Client: How does a binder cover a surface where charged side chains, which favor water, lie among nonpolar ones, which favor burial? That is the problem at this site on a guanylate cyclase domain-containing protein from Thermomonosporaceae.

The target sequence is: MSCTNGFGNVRLMYRLVMAVDVEKYSARDAREQLRAQTELHRIINVAAQNTGLDQREWYEQVSGDGELAVLPEDVDVSVVVGDFTRQLETILGEFNRKAATRLRLRVAMHHGTLTPGPFGPAGDAPIVVSRLLDARPLRRLLADEQDRDLALIVSQSLYQDVIRTGFCSLDPEEFQPVRVNAKGIQYHGFVRRTEHARMAPVALRAAAAGGGVGLIAIPGGRA

The starting minibinder, of 64 residues, is: MNEEDVKEFFKKLAEEAKSEAEYLEKVHELFSILASNDPNFSKEEKDLFGAFLEHAAKGLDYFD

Predicted structure:
Amino acid sequence: MSCTNGFGNVRLMYRLVMAVDVEKYSARDAREQLRAQTELHRIINVAAQNTGLDQREWYEQVSGDGELAVLPEDVDVSVVVGDFTRQLETILGEFNRKAATRLRLRVAMHHGTLTPGPFGPAGDAPIVVSRLLDARPLRRLLADEQDRDLALIVSQSLYQDVIRTGFCSLDPEEFQPVRVNAKGIQYHGFVRRTEHARMAPVALRAAAAGGGVGLIAIPGGRA
Amino acid sequence: MNEEDVKEFFKKLAEEAKSEAEYLEKVHELFSILASNDPNFSKEEKDLFGAFLEHAAKGLDYFD
């Protein structure tokens, strides 16, 4: 007996899932919303190209304020978590230095189970990544650090398998555990908090190691 | 449909719109329809989607 086409080949898949939201999207007028959508798509595409990823192979569900992406089974997860994230930050920063309205992103990643569905991917992984994306600690990171362009949260399992092991280019020491409660269920993730301390090369580390820069550089030594 | 067709479409849409608000309303509606009708675009469709966004945004220049 032949299987049905399209959605008839339902099977359980194990995939890397990424969700992205634009900070304060609904506060933008329609002109700036179109610009945000356009630039988000471009920035993701360029970051993928620069890291050897083919965005055309991704399943993407695009919405006004962001997207959900399911990456191919054979993707190098360490490249997506590490190199791709760093490229997103770089390209986003370059855009924001010249933009009239900054584009600031929340990004969530989880490697888990899903099935294809007629209204997009279904199953546990899309739910987990959505809960992590809406996590209060992630939203507060952007709200509290106005100079930050990108806030990243990963699932506990993704952190343990890819980041803590040292397989990706992100420093495990930059991450802090968080608990996310949604609809009576507790999710565990890791938020990247200290990326700005590591954005500059050795010069920034040397200045931090030299102690109270403000006290030395400012006459009178005020706190 | 190719990228030149997309460019001409949005140029005409901007020229025929009564206002920037009407242009943007139509653009956002088309984007919503396009994104929701086939959530798993082919590679060719994804390339056209990029062109769609680019030329929709360039249409704003008509109102500046």

Consultant: In the starting design, the binder's second and third helices meet a target helix running through Ala30, Arg31, Leu34 and Thr38, and a neighboring stretch from Arg56 to Val62. All structures and binding outcomes here are computed predictions, not measurements.

Client: What happens with Glu20→Asp, in the binder's second helix?

Consultant: It brings a large predicted loss of binding. Glu20 lies against target Arg31 and forms a salt bridge with it, whereas the mutant cannot be placed reliably on the target. Aspartate keeps the charge but is one methylene shorter, so reach may matter.

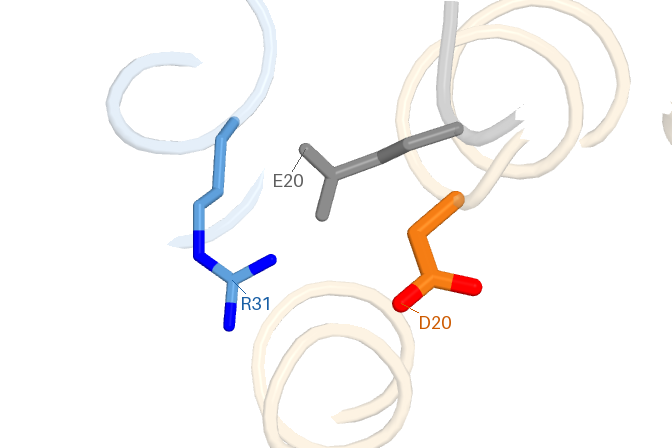
Glu20→Asp is overlaid on the earlier pose, with the old side chain gray, the new one orange and target Arg31 blue. Each close-up shows one of several predicted models, with close polar atoms joined by dashes; some don't hold up in repeat predictions, and the text doesn't count them.

Client: And Phe31→Tyr, in the same helix?

Consultant: Predicted binding is essentially unchanged. The binder's Phe31 has no consistent target contact, while tyrosine meets target Gln37 and hydrogen bonds to the Ser63 backbone. Binder Lys43 also gains a salt bridge to target Asp54 but approaches the like charge of Arg56, so gains and costs may cancel. The starting design stays.

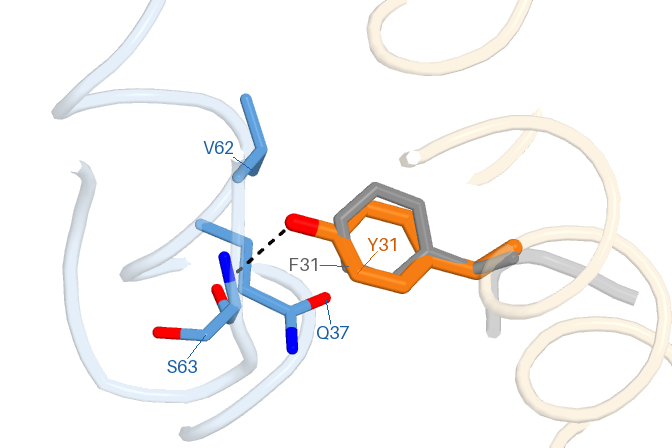
Phe31→Tyr is shown with target Gln37, Val62 and Ser63.

Client: What about Pro39→Gln, further along that helix?

Consultant: The modelled interface fares about the same. Glutamine preserves proline's contact with target Tyr59 and adds hydrogen bonds to that residue and the Pro118 backbone. These may only repay the cost of taking polar groups out of water. Proline is retained.

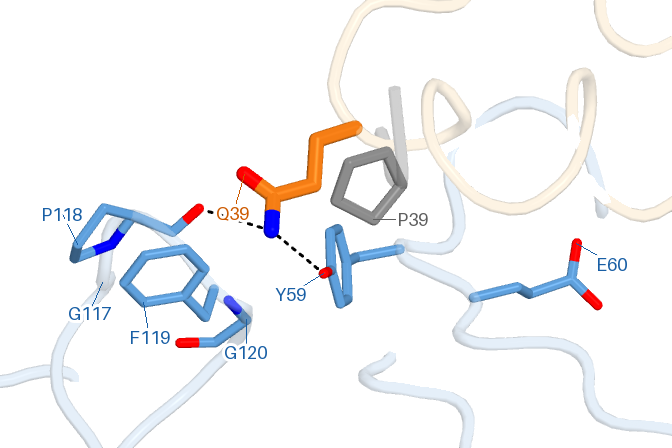
Pro39→Gln is shown with target Tyr59, Glu60 and the segment around Pro118.

Client: How does His28→Phe fare, also in the second helix?

Consultant: It is predicted to strengthen binding. Histidine hydrogen bonds to the backbone of target Ala30 and rests against Gln33 and Leu34. Phenylalanine gives up the bond but lies against all three, and the binder shifts position. A nonpolar ring probably suits this patch better. This mutant becomes the best design so far.

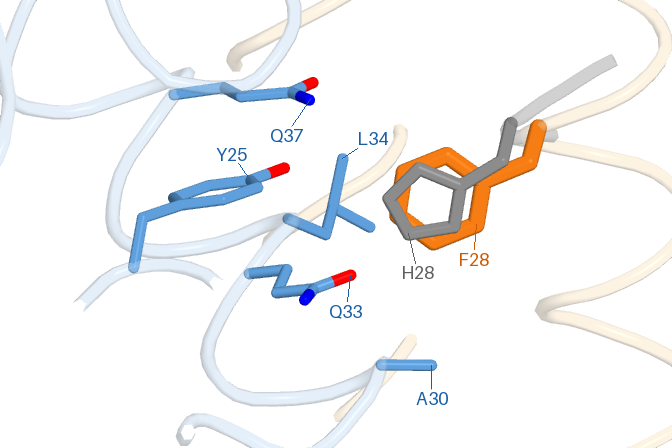
His28→Phe appears among target Tyr25, Ala30, Gln33, Leu34 and Gln37.

Client: With Phe28 in place, what does Asp38→Leu do?

Consultant: It gives a large predicted gain. Asp38, in the binder's second helix, has no regular partner, but leucine settles against Val62 on a target strand. The binder repositions, and its Asn40 loses contact with target Tyr59. Covering valine with a hydrocarbon side chain plausibly explains the benefit, though the movement may contribute. Leu38 is carried forward.

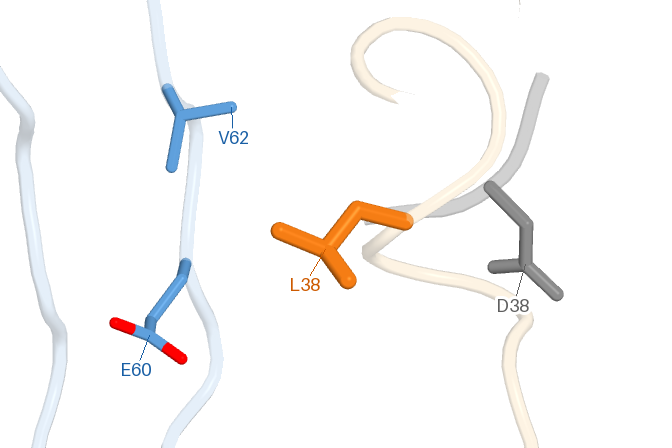
Asp38→Leu is shown near target Glu60 and Val62, with the old binder overlaid on the new pose.

Client: What about Leu24→Phe, earlier in that helix?

Consultant: That is predicted to destabilize the complex severely. Leu24 fits against target Ala30, Arg31 and Leu34, and with phenylalanine no dependable binding arrangement emerges. The rigid ring may be too bulky for the space, so leucine stays.

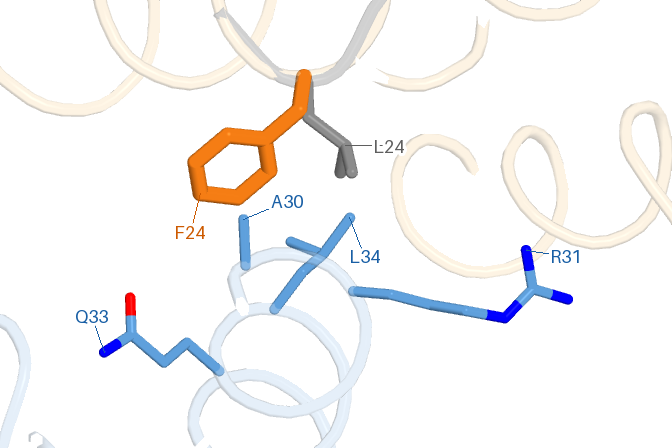
Leu24→Phe is overlaid on the earlier pose beside target Ala30, Arg31, Gln33 and Leu34.

Client: And Ala56→Phe, in the binder's third helix?

Consultant: The modelled interface deteriorates sharply. Alanine's methyl group touches target Leu34, while the mutant's placement is too uncertain to assign contacts. I infer that the helices approach too closely here to admit a ring. Alanine is kept.

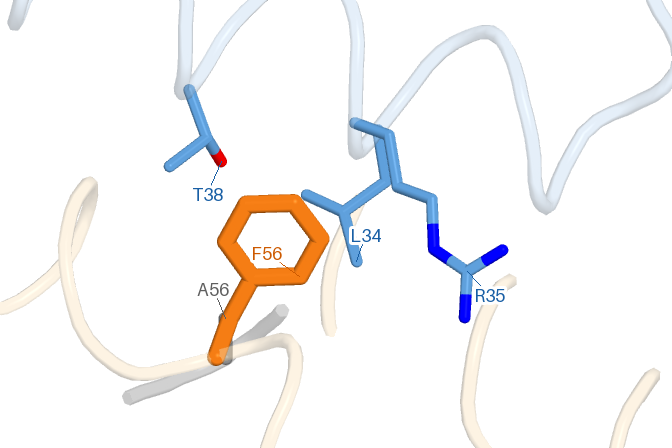
Ala56→Phe is superimposed on the earlier pose near target Leu34, Arg35 and Thr38.

Client: What follows from Leu60→Val, one turn along?

Consultant: It is predicted to diminish binding. Leucine spans target Arg31, Leu34 and Arg35, but valine reaches only Arg31. Binder Phe31 picks up contact with Leu34, while Glu20 stops resting against Arg31. Arginine has a hydrocarbon stem that nonpolar groups can cover, and valine seems too short to cover both stems and the leucine. Leu60 remains.

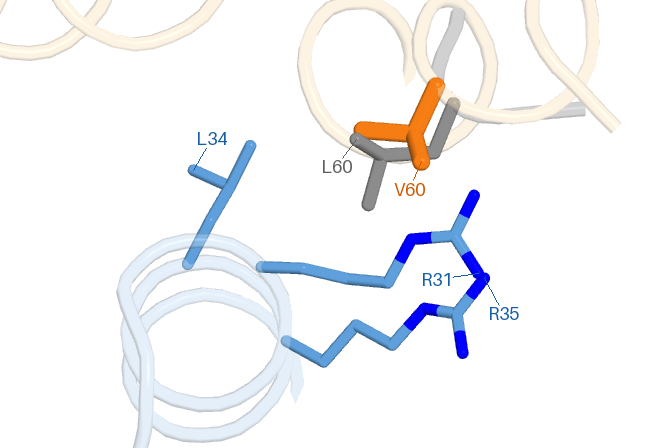
Leu60→Val is drawn with target Arg31, Leu34 and Arg35.

Client: How about Asp47→Asn, also in the third helix?

Consultant: The predicted loss is large. Asp47 forms a salt bridge with target Arg56, and the mutant has no trustworthy bound position. Asparagine is similar in size but neutral, which points to the negative charge as the important feature. Aspartate stays.

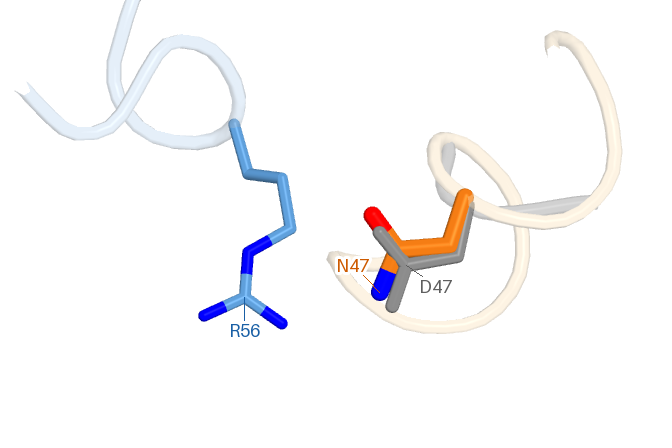
Asp47→Asn is overlaid on the earlier pose beside target Arg56.

Client: What does Phe31→Tyr do in the design carrying His28→Phe + Asp38→Leu?

Consultant: Here it is predicted to boost binding. Phenylalanine still lacks a steady partner, whereas tyrosine lies against target Gln37 and Ser63 and hydrogen bonds to the Ser63 backbone. The close fit against Ser63 is absent from the earlier tyrosine mutant, so the intervening shifts may seat the ring better. A substitution's value can depend on its background, and Tyr31 now joins the best design so far.

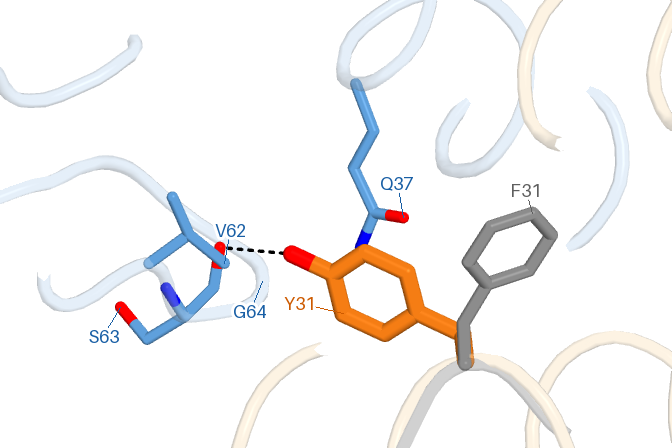
Phe31→Tyr appears with target Gln37, Val62, Ser63 and Gly64.

Client: What about Phe49→Ser, in the third helix?

Consultant: It is predicted to weaken binding. Phenylalanine leans on target His41, which serine only grazes, and binder Tyr31 loses its close fit against Ser63. A small polar group probably cannot replace the ring's broad surface. Phe49 is retained.

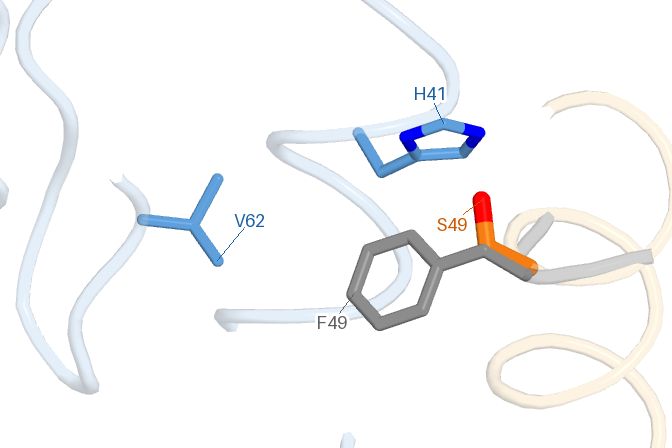
Phe49→Ser is shown with target His41 and Val62.

Client: And Leu53→Gln, a turn further on?

Consultant: The modelled interface deteriorates. Glutamine keeps the backbone hydrogen bond to target Thr38 and the contact with His41, but loses leucine's packing against Thr38. Binder Tyr31 also lets go of Ser63, and Ala56 of Leu34. Leucine's nonpolar branch may help seat both helices, and it stays.

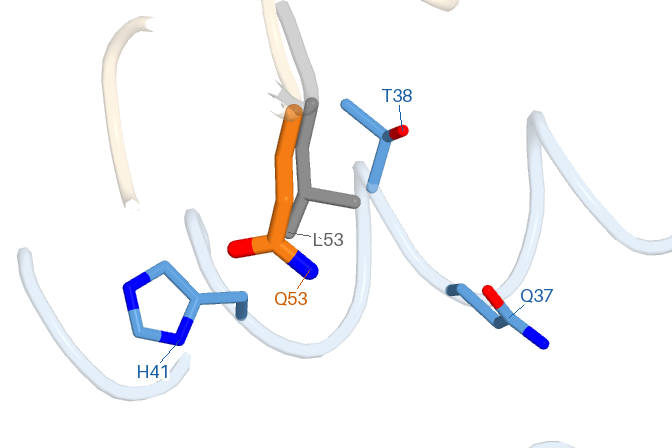
Leu53→Gln is drawn beside target Gln37, Thr38 and His41.

Client: What is the result of Ala56→Val?

Consultant: It is predicted to weaken binding greatly. Valine keeps alanine's contact with target Leu34 and adds Thr38, and binder Asp61 gains a salt bridge to Arg35. However, binder Leu24 loses Ala30 and Leu34, and Glu20 no longer lies against Arg31. As with phenylalanine, extra bulk may wedge the helices apart, so Ala56 remains.

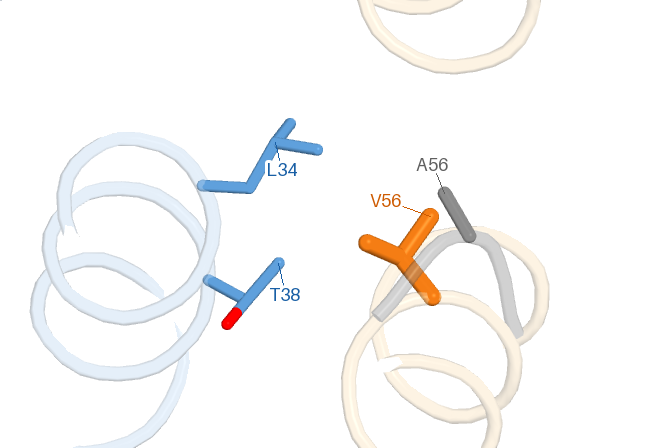
Ala56→Val appears with target Leu34 and Thr38.

Client: Back in the second helix, how does Leu24→Tyr fare?

Consultant: There is a large predicted loss. In place of leucine's defined fit against target Ala30, Arg31 and Leu34, the mutant's docking is uncertain. Both aromatic substitutions behave alike, suggesting that the trouble is the ring, with or without a hydroxyl. Leucine is kept.

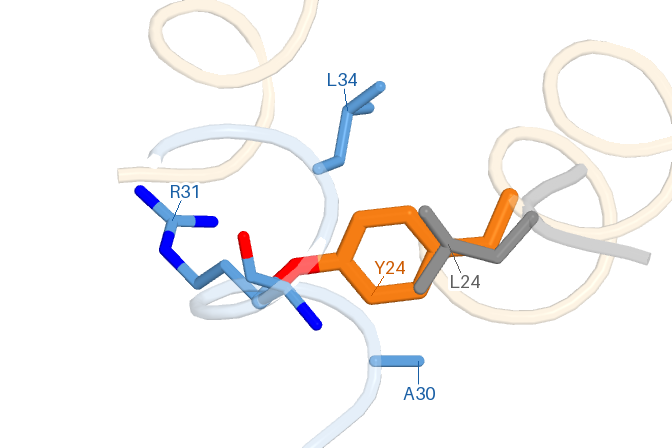
Leu24→Tyr is overlaid on the earlier pose near target Ala30, Arg31 and Leu34.

Client: And Leu60→Tyr, in the third helix?

Consultant: It is predicted to destabilize the complex substantially. Tyrosine retains leucine's contacts with target Arg31 and Leu34 but loses Arg35. Binder Phe49 gains contact with Val62, yet Leu24 comes away from Arg31 and Leu34. With valine apparently too short and tyrosine perhaps too large, shape seems to matter here. Leu60 stays.

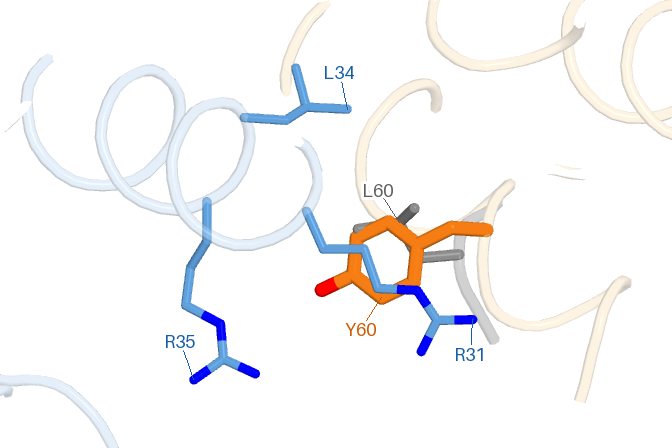
Leu60→Tyr is shown with target Arg31, Leu34 and Arg35.

Client: What does Glu20→Gln do?

Consultant: It is predicted to diminish binding. Glutamine has about the same reach as glutamate, but it forms no salt bridge and only brushes target Arg31. Taken with the aspartate mutant, this suggests that the position needs both charge and length. Glutamate is retained.

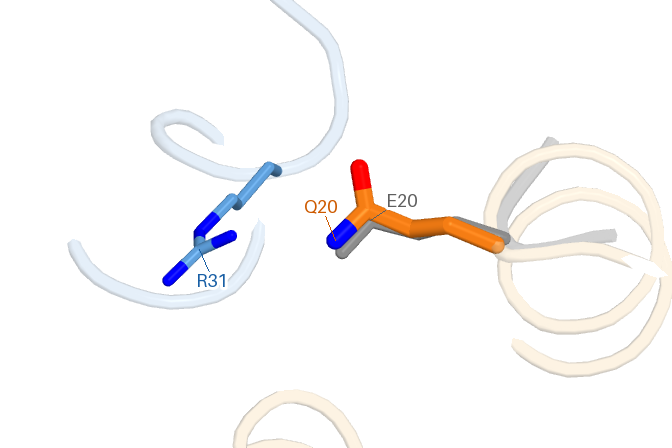
Glu20→Gln is drawn beside target Arg31.

Client: Which design is best overall?

Consultant: The one carrying His28→Phe + Phe31→Tyr + Asp38→Leu. It shows a large predicted gain over the start, and its interface is modelled with confidence.

Its sequence is: MNEEDVKEFFKKLAEEAKSEAEYLEKVFELYSILASNLPNFSKEEKDLFGAFLEHAAKGLDYFD

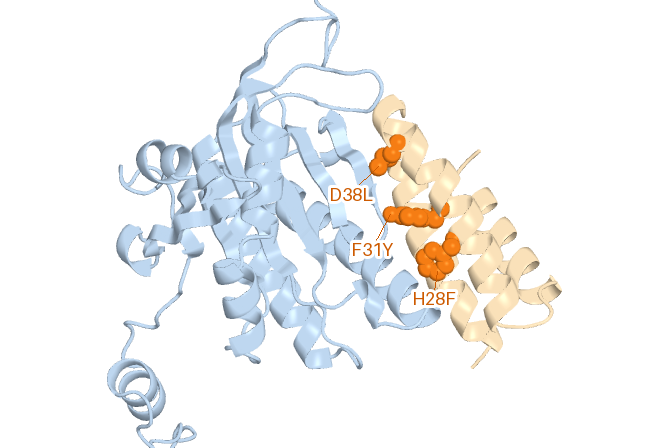
The whole final complex shows the target in pale blue and the binder in pale orange, with binder Phe28, Tyr31 and Leu38 as orange spheres.

Client: So what does this target want from a binder?

Consultant: The predictions favor a closely fitted nonpolar surface around target Leu34, built from leucines at binder positions 24 and 60, phenylalanine at 28 and a small alanine at 56. Further along, they favor binder Leu53 against target Thr38 and His41, and the ring of Phe49 against His41. Binder Leu38 extends the coverage to target Val62. With Phe28 and Leu38 present, binder Tyr31 adds a ring that can hydrogen bond to the target's Ser63 backbone.

They also favor acidic partners for the target's arginines, with binder Glu20 reaching Arg31 and Asp47 meeting Arg56. Binder Lys43, Lys46 and Asp64 make further polar contacts, though no substitution tests them.

The predictions argue against neutralizing Glu20 or Asp47, shortening the side chain at 20 or 60, putting aromatic rings at 24 or 60, enlarging Ala56, or swapping Phe49 or Leu53 for polar residues. An added contact alone does not ensure a predicted gain, particularly when it disturbs the fit around target Leu34.